# Designing an antibody against the NELF-E RRM domain

The target is the RNA recognition motif (RRM) of human negative elongation factor E, part of a complex that pauses RNA polymerase II. The site lies on the domain's β-sheet and the loops around it.

Target sequence: NTLYVYGEDMTPTLLRGAFSPFGNIIDLSMDPPRNCAFVTYEKMESADQAVAELNGTQVESVQLKVNIARK

Starting antibody Fv: VH: EVQLLQSGAELVRPGALVKLSCKASGFTITDYAIHWVKQRPEQGLEWFGWIDPEYDFSIYDPKFQGKASITADTSSNTAYLQLSSLTSEDTAVYYCAGYDFDLKALVYWGQGTSVTVSS VL: DVLMTQTPLSLPVSLGDQASISCRSSQSVVSPSGRKRLEWYLQKPGQSPKLLIYKISNRFSGVPDRFSGSGSGTDFTLKISRVEAEDLGVYYCFQDFFGPPTFGGGTKLEIK

Modelled complex:
Amino acid sequence: NTLYVYGEDMTPTLLRGAFSPFGNIIDLSMDPPRNCAFVTYEKMESADQAVAELNGTQVESVQLKVNIARK
Amino acid sequence: EVQLLQSGAELVRPGALVKLSCKASGFTITDYAIHWVKQRPEQGLEWFGWIDPEYDFSIYDPKFQGKASITADTSSNTAYLQLSSLTSEDTAVYYCAGYDFDLKALVYWGQGTSVTVSS
Amino acid sequence: DVLMTQTPLSLPVSLGDQASISCRSSQSVVSPSGRKRLEWYLQKPGQSPKLLIYKISNRFSGVPDRFSGSGSGTDFTLKISRVEAEDLGVYYCFQDFFGPPTFGGGTKLEIK
Repeated sequence: NTLYVYGEDMTPTLLRGAFSPFGNIIDLSMDPPRNCAFVTYEKMESADQAVAELNGTQVESVQLKVNIARK
Repeated sequence: EVQLLQSGAELVRPGALVKLSCKASGFTITDYAIHWVKQRPEQGLEWFGWIDPEYDFSIYDPKFQGKASITADTSSNTAYLQLSSLTSEDTAVYYCAGYDFDLKALVYWGQGTSVTVSS
Repeated sequence: DVLMTQTPLSLPVSLGDQASISCRSSQSVVSPSGRKRLEWYLQKPGQSPKLLIYKISNRFSGVPDRFSGSGSGTDFTLKISRVEAEDLGVYYCFQDFFGPPTFGGGTKLEIK
């Protein structure tokens, strides 16, 4: 139920805004030098929906690549 | 000396599976993302996937989903490309390339591995 | 996918000539915020590609100053002020901004 999110110039505000519509976010961590972040939802269904709706989309000038994190 | 050393040429039959390696020397593979590029004979370059070895996370061009599997072994400083269900369309040279997160470009390239699929 | 169209496909030159290679993208690869995701690579005969230019106009370490990149939006140009024998090969533009990263079809720089 954790997503790997890739995008240049992501901010916590952008991530919470883009990802909160799909469910309750219980953890958000970022690795800005590597242009990535991890978003953890309470429910797996929320993570699946977020991947389906957000992967490959552009949010506030940020091209997002989103998938389920392997670890 | 910084380099990516790729495994040797492969001559295989249709339907086979092959696993190619790409070993980093002179740098730690987890400091870079590793991209994979295909070049068919007398053709141009075609990107098809990448891995961030730090997080064991791979992204693929949808056209290569199911065909290619990209992995990395940080303990051996090596990235791998597995190609399955090979056909003549998979005959190509396969390059690995190191992506620099600051320059946002492919700064190191392996020498390429030739895969020939012949019946 | 973003289509990267390079022209010409083949560019015959004499040594010492100026050379100009065009790359056009089907969508912008430069954001309003200034993100620039256009690179140029050279593949010399029998060799792997090598990075020449990143972020539209920055020369990579060791690339001679006779190479210059320019452009914005969807139109990009690589120029070589005085072609030398070591510059011969196939030049590719590359975008990593929208959708799957894509290469242009290549421009072969060759002796007239």

Numbering is sequential along each chain. Antibody residues carry a VH or VL label, and unlabelled residues belong to the target. All structures and effects here come from computer prediction, so real binding may differ.

The sheet displays the aromatic residues Y4, Y6 and F38, bordered by acidic E8 and D9 and basic R34 and R70. At the start, CDR-H2 covers the sheet while CDR-L1 faces the acidic loop. Each candidate is made from, and compared with, the best design so far: the incumbent.

## CDR-H1

The first candidate changes A to I at VH position 33, where alanine makes no steady contact. Predicted affinity increases, and this becomes the incumbent. The isoleucine packs against Y6, and VH D52 gains a hydrogen bond to Y4. The larger hydrophobic side chain probably fills space that alanine left empty.

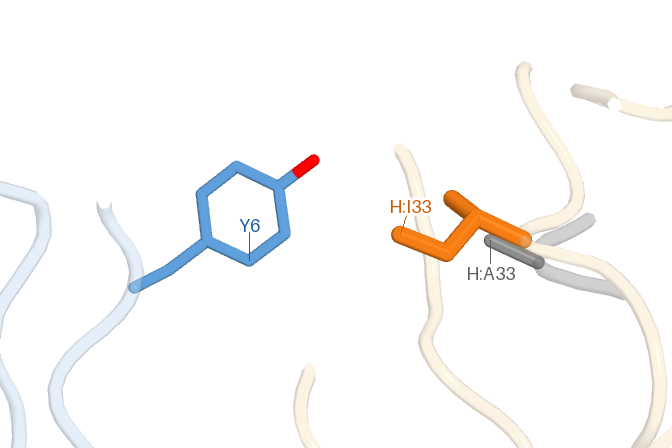
A to I at VH position 33 beside Y6, with the old side chain in gray, the new one in orange and the target in blue. Dashes in these pictures mark polar contacts in a single prediction; only those that persist from model to model count as bonds in the text.

Next comes T to S at VH position 30, whose backbone hydrogen-bonds to R34. The modelled interaction is about as strong as before, so threonine stays. Serine makes the same backbone bond, suggesting that the missing methyl group matters little.

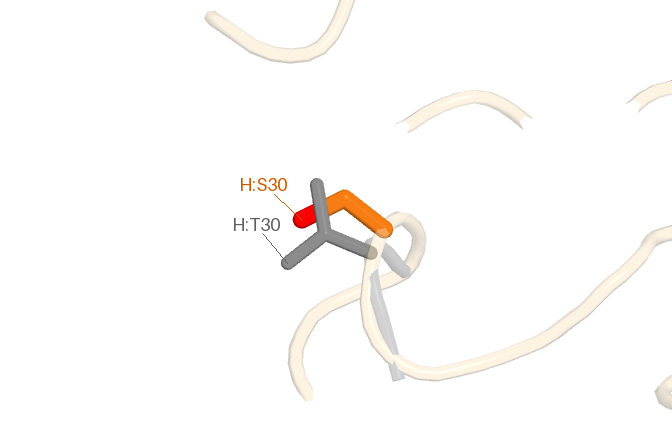
T to S at VH position 30, with no target residue close enough to draw.

## CDR-H2 and the sheet

One candidate combines F to Y at VH position 57, P to L at VL position 32 and R to Q at VL position 35. The phenylalanine lies against Y4 and N67, and the proline against S61. The arginine forms salt bridges with E8 and D9 and a hydrogen bond to the S61 backbone.

Predicted affinity decreases sharply, and the antibody can no longer be placed reliably. Losing the charge facing the acidic loop is a plausible cause, but the mutations cannot be separated.

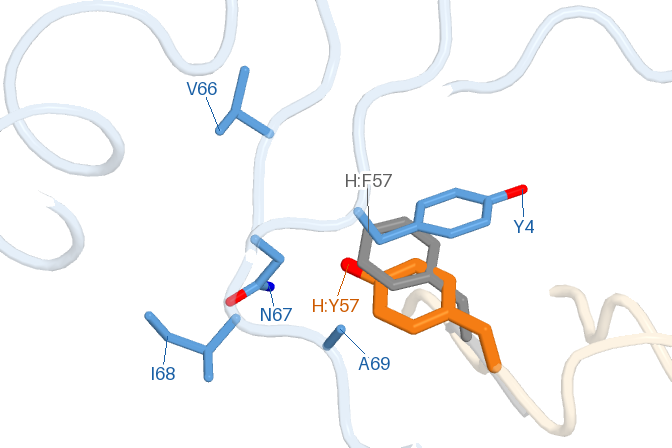
F to Y at VH position 57, near Y4, N67 and A69.

Another makes Y to F at VH positions 55 and 99, plus G to S at VL position 99. VH Y55 rests on Y4, C36 and F38 and hydrogen-bonds to D31. VH Y99 only grazes Y6, E8 and N35, as VL G99 does Q63 and K65.

The modelled interaction gets much weaker, with no dependable binding geometry. Phenylalanine lacks the hydroxyl that bonded to D31, which may contribute, though either other mutation could too.

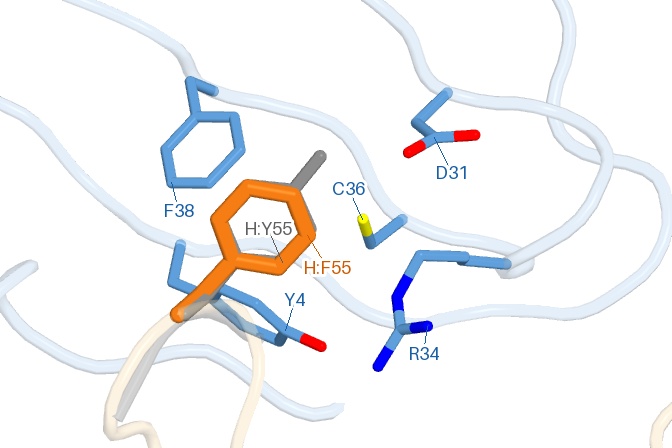
Y to F at VH position 55, among Y4, D31, R34, C36 and F38.

Now F to V is tried alone at VH position 57, replacing the ring against Y4 and N67. This is predicted to boost binding greatly, and the valine is carried forward. It contacts Y4 and A69, while VH W50 reaches Y4 and the VH S58 backbone hydrogen-bonds to N67. A compact side chain seems to let the whole loop settle onto the sheet.

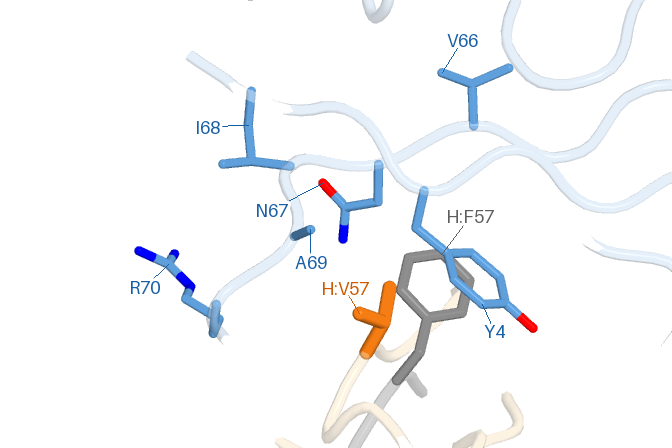
F to V at VH position 57, beside Y4 and the stretch from V66 to R70.

## The charged rim and its neighbours

The mutation P to K at VL position 32 replaces a proline that now has no stable contact. Predicted affinity is essentially unchanged, and the incumbent stays. The lysine finds no lasting partner either.

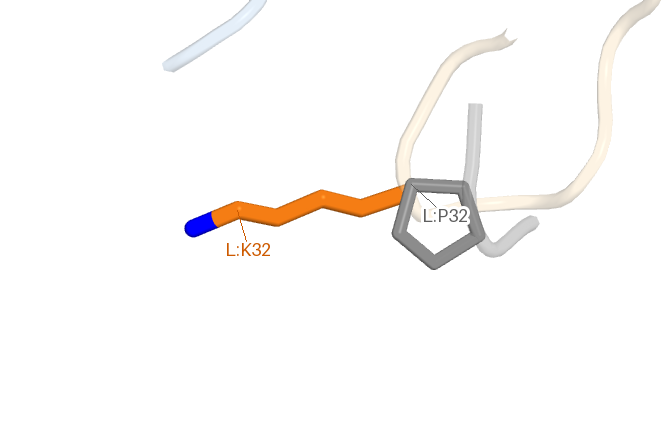
P to K at VL position 32, with no target residue within drawing range.

The next candidate has D to E at VH position 56, S to K at VH position 58 and F to S at VL position 98. The aspartate brushes R70, the serine's backbone bonds to N67, and the phenylalanine lightly touches Q58 and Q63.

Together they are predicted to diminish binding, and are dropped. The glutamate has no steady contact, the lysine keeps the backbone bond, and the new serine hydrogen-bonds to Q63. Adding positive charge near R70 or removing an aromatic ring could each be costly.

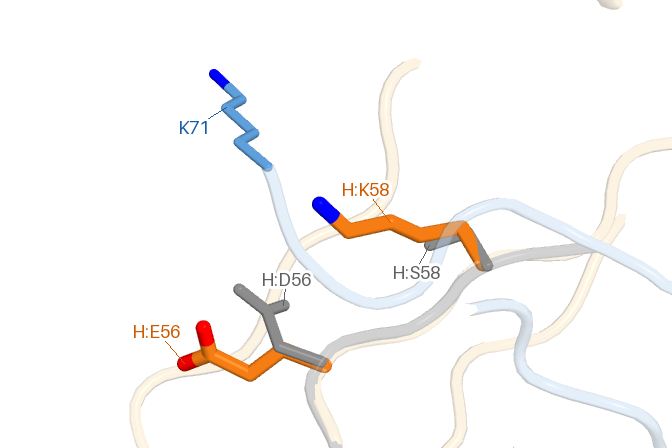
S to K at VH position 58 and D to E at VH position 56, with K71.

Then S to R at VH position 58 is joined by Y to V at VH position 99 and R to G at VL position 35. The outgoing residues provide, respectively, the backbone bond to N67, light contact with Y6 and E8, and salt bridges to E8 and D9.

Predicted affinity falls steeply. The new arginine keeps the backbone bond but sits close to the like charge of R70. The valine has no steady contact, and the glycine merely skims E8. Repulsion and lost salt bridges are both likely penalties.

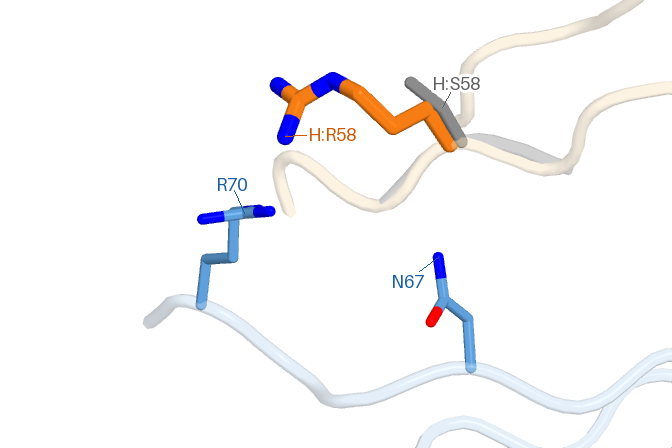
S to R at VH position 58, near N67 and R70.

R to G at VL position 35 appears again, with E to G at VH position 54 and K to I at VH position 104. The glutamate packs against R34, the lysine pairs with E8, and the arginine with E8 and D9.

The modelled interaction gets far weaker. VH G54 makes a backbone bond to K71, but the salt bridges of both basic residues vanish, and VH I33 leaves Y6. New hydrogen bonds to Y6 and D9 apparently cannot compensate for stripping positive charge from around the acidic loop.

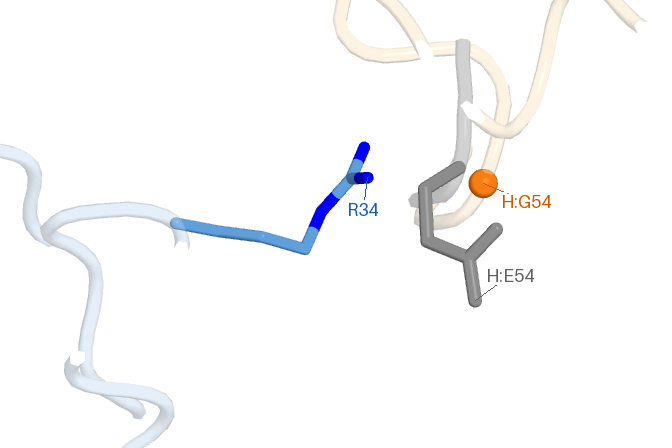
E to G at VH position 54, beside R34.

## CDR-H2 along the edge of the sheet

What happens with V to L at VH position 57, where valine sits against Y4 and A69? Predicted affinity decreases, so valine remains. Leucine keeps those contacts and adds F38, and VH I59 reaches Y4, but VH D52 and VH Y55 both lose their hold on Y4. Like the original phenylalanine, leucine may be too bulky for its neighbours to sit well.

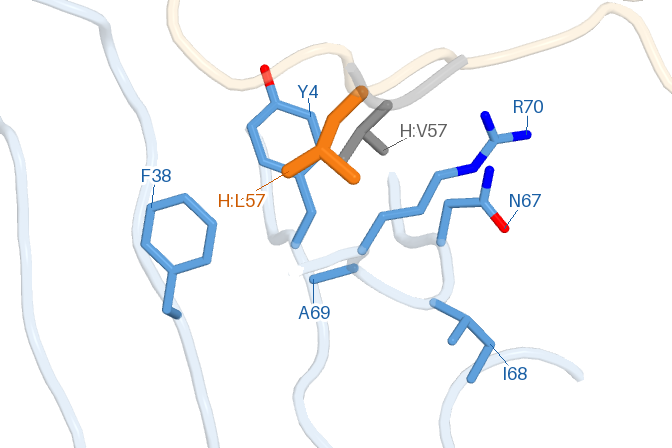
V to L at VH position 57, near Y4, F38 and A69.

Next door, D to G at VH position 56 removes a side chain that only brushes R70. Modelled binding holds roughly level, and the mutation is not kept. Glycine makes no steady contact, while VL F97 and VL F98 settle against Q63. The aspartate appears to contribute little by this stage.

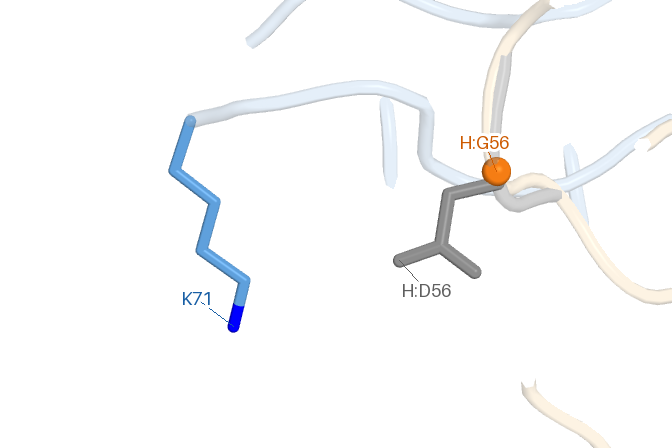
D to G at VH position 56, with K71.

## The VL loops and surrounding contacts

In CDR-L3, a candidate makes F to L at VL position 97, F to W at VL position 98 and P to Q at VL position 100. The old residues make only glancing contacts: the first with Q63, the second with Q58 and Q63, the third with K65.

The modelled interaction gets stronger, and all three are adopted. The leucine and glutamine remain peripheral, while the tryptophan spreads across Q58, S61 and Q63. VL R35 also gains contacts with E8 and the S61 backbone. The broader ring is the likeliest contributor, although it is not tested alone.

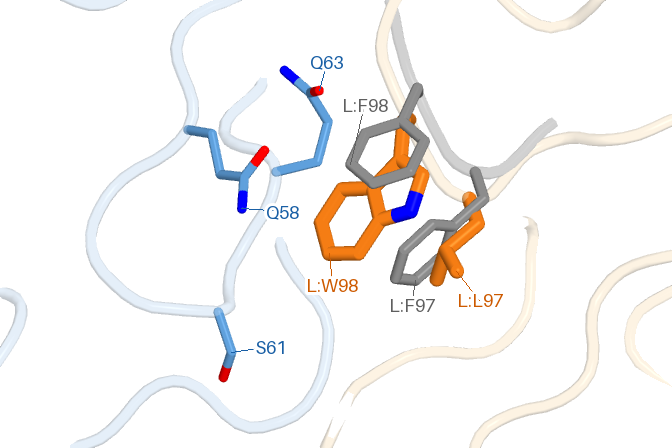
F to W at VL position 98 and F to L at VL position 97, with Q58, S61 and Q63.

P to K at VL position 32 is tried on this new incumbent, where proline still lacks a steady contact. Predicted affinity stays about the same, and proline is retained. The lysine now reaches S61, evidently to little effect.

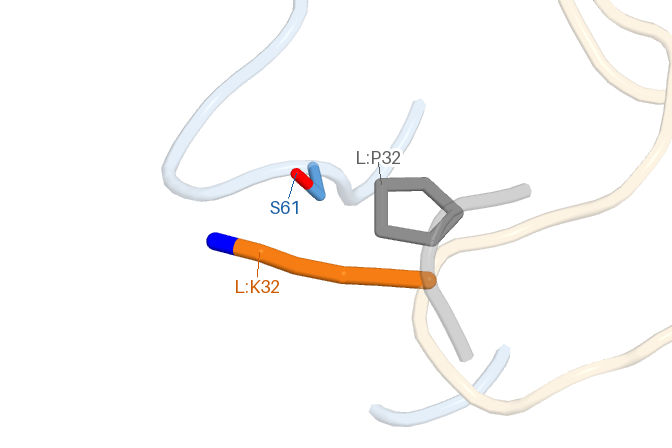
P to K at VL position 32, beside S61.

Another candidate combines F to L at VH position 101, V to L at VL position 29 and W to F at VL position 98. The phenylalanine packs against R34, the valine has no regular contact, and the tryptophan covers Q58, S61 and Q63.

The set is predicted to diminish binding substantially. VH L101 still meets R34 and VL L29 stays off the target, but VL F98 holds only Q63. That shrunken contact fits a preference for tryptophan, though losing the aromatic ring beside R34 may also matter.

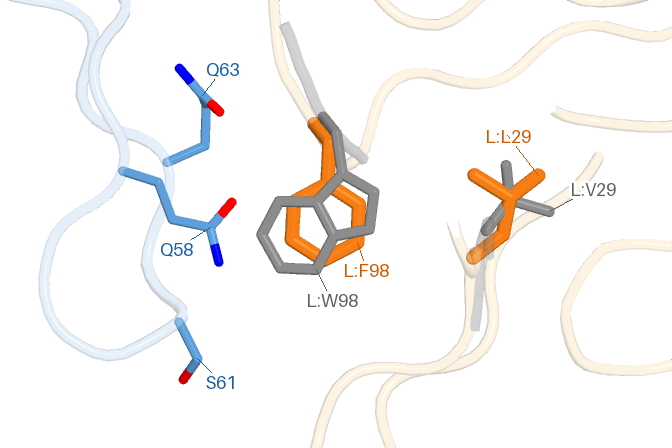
W to F at VL position 98 and V to L at VL position 29, with Q58, S61 and Q63.

P to K at VL position 32 now comes with K to Q at VL position 36 and E to L at VH position 54. Of the old residues, only the glutamate has a steady contact, packing against R34.

Predicted affinity increases, making this the incumbent. The leucine also packs against R34, and the glutamine stays clear of the target. VL K32 lies against D9, S61 and V62, and VL S33 gains hydrogen bonds to D9, while VL R35 gives up some contact with E8 and S61. CDR-L1 seems to find a better seat. Since the lysine alone made little difference, the gain probably depends on one or both accompanying mutations.

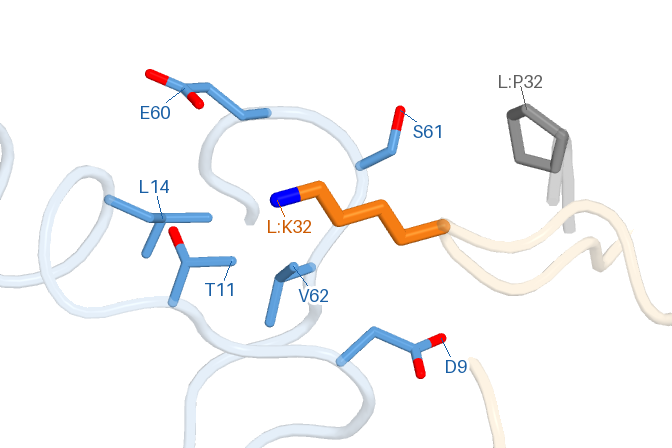
P to K at VL position 32 near D9, S61 and V62, with the old binder laid onto the new pose.

A further candidate carries I to Y at VH position 59, K to H at VH position 104 and S to N at VL position 33. The isoleucine rests on K65, the lysine forms a salt bridge with E8, and the serine bonds to D9 through backbone and side chain.

The modelled interaction gets weaker, so the incumbent stands. Tyrosine still contacts K65, but the mostly neutral histidine only grazes E8 and N35. Asparagine bonds to D9 without the backbone link, and VL G99 loses a backbone bond to K65. These polar losses may explain the decline.

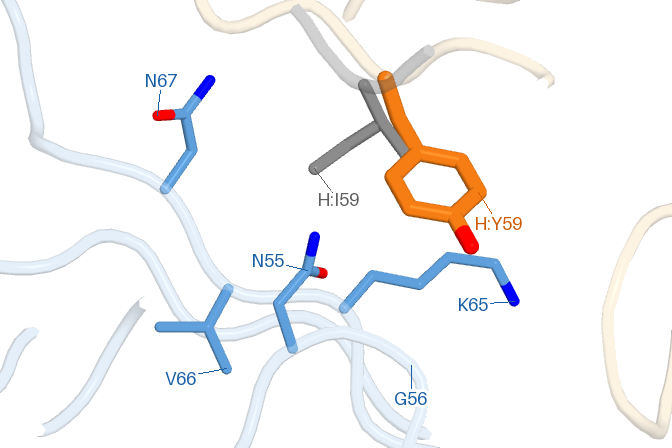
I to Y at VH position 59, near K65, V66 and N67.

## What this target wants

The best design overall carries VH I33, L54 and V57, with VL K32, Q36, L97, W98 and Q100. It is predicted to bind far more strongly than the start, with a confidently modelled interface.

Final sequence: VH: EVQLLQSGAELVRPGALVKLSCKASGFTITDYIIHWVKQRPEQGLEWFGWIDPLYDVSIYDPKFQGKASITADTSSNTAYLQLSSLTSEDTAVYYCAGYDFDLKALVYWGQGTSVTVSS VL: DVLMTQTPLSLPVSLGDQASISCRSSQSVVSKSGRQRLEWYLQKPGQSPKLLIYKISNRFSGVPDRFSGSGSGTDFTLKISRVEAEDLGVYYCFQDLWGQPTFGGGTKLEIK

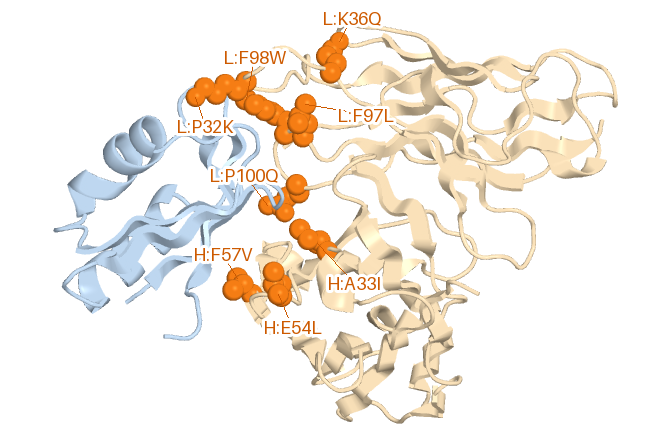
The final complex, with the target in pale blue, the antibody in pale orange and side chains that differ from the start as orange spheres.

On the sheet, the predictions favor well-fitted hydrophobic side chains: isoleucine at VH 33 against Y6, and compact valine at VH 57 against Y4. These preferences have the clearest support, since each comes from single mutations. Around them, VH W50 covers Y4, Y6 and K65, and VH Y55 combines aromatic packing with a hydrogen bond to D31.

At the rim, they favor complementary charges: VH K104 and VL R37 for E8, VL R35 for D9, and VH D52 for R34, which also packs against VH L54 and VH F101. Serine at VL 33 suits D9, and a broad tryptophan at VL 98 suits Q58, S61 and Q63.

The predictions argue against leucine or phenylalanine at VH 57. More tentatively, because these mutations came in groups, they disfavor a positive side chain at VH 58 near R70, the loss of the VH Y55 hydroxyl, and the removal of positive charge facing E8 and D9.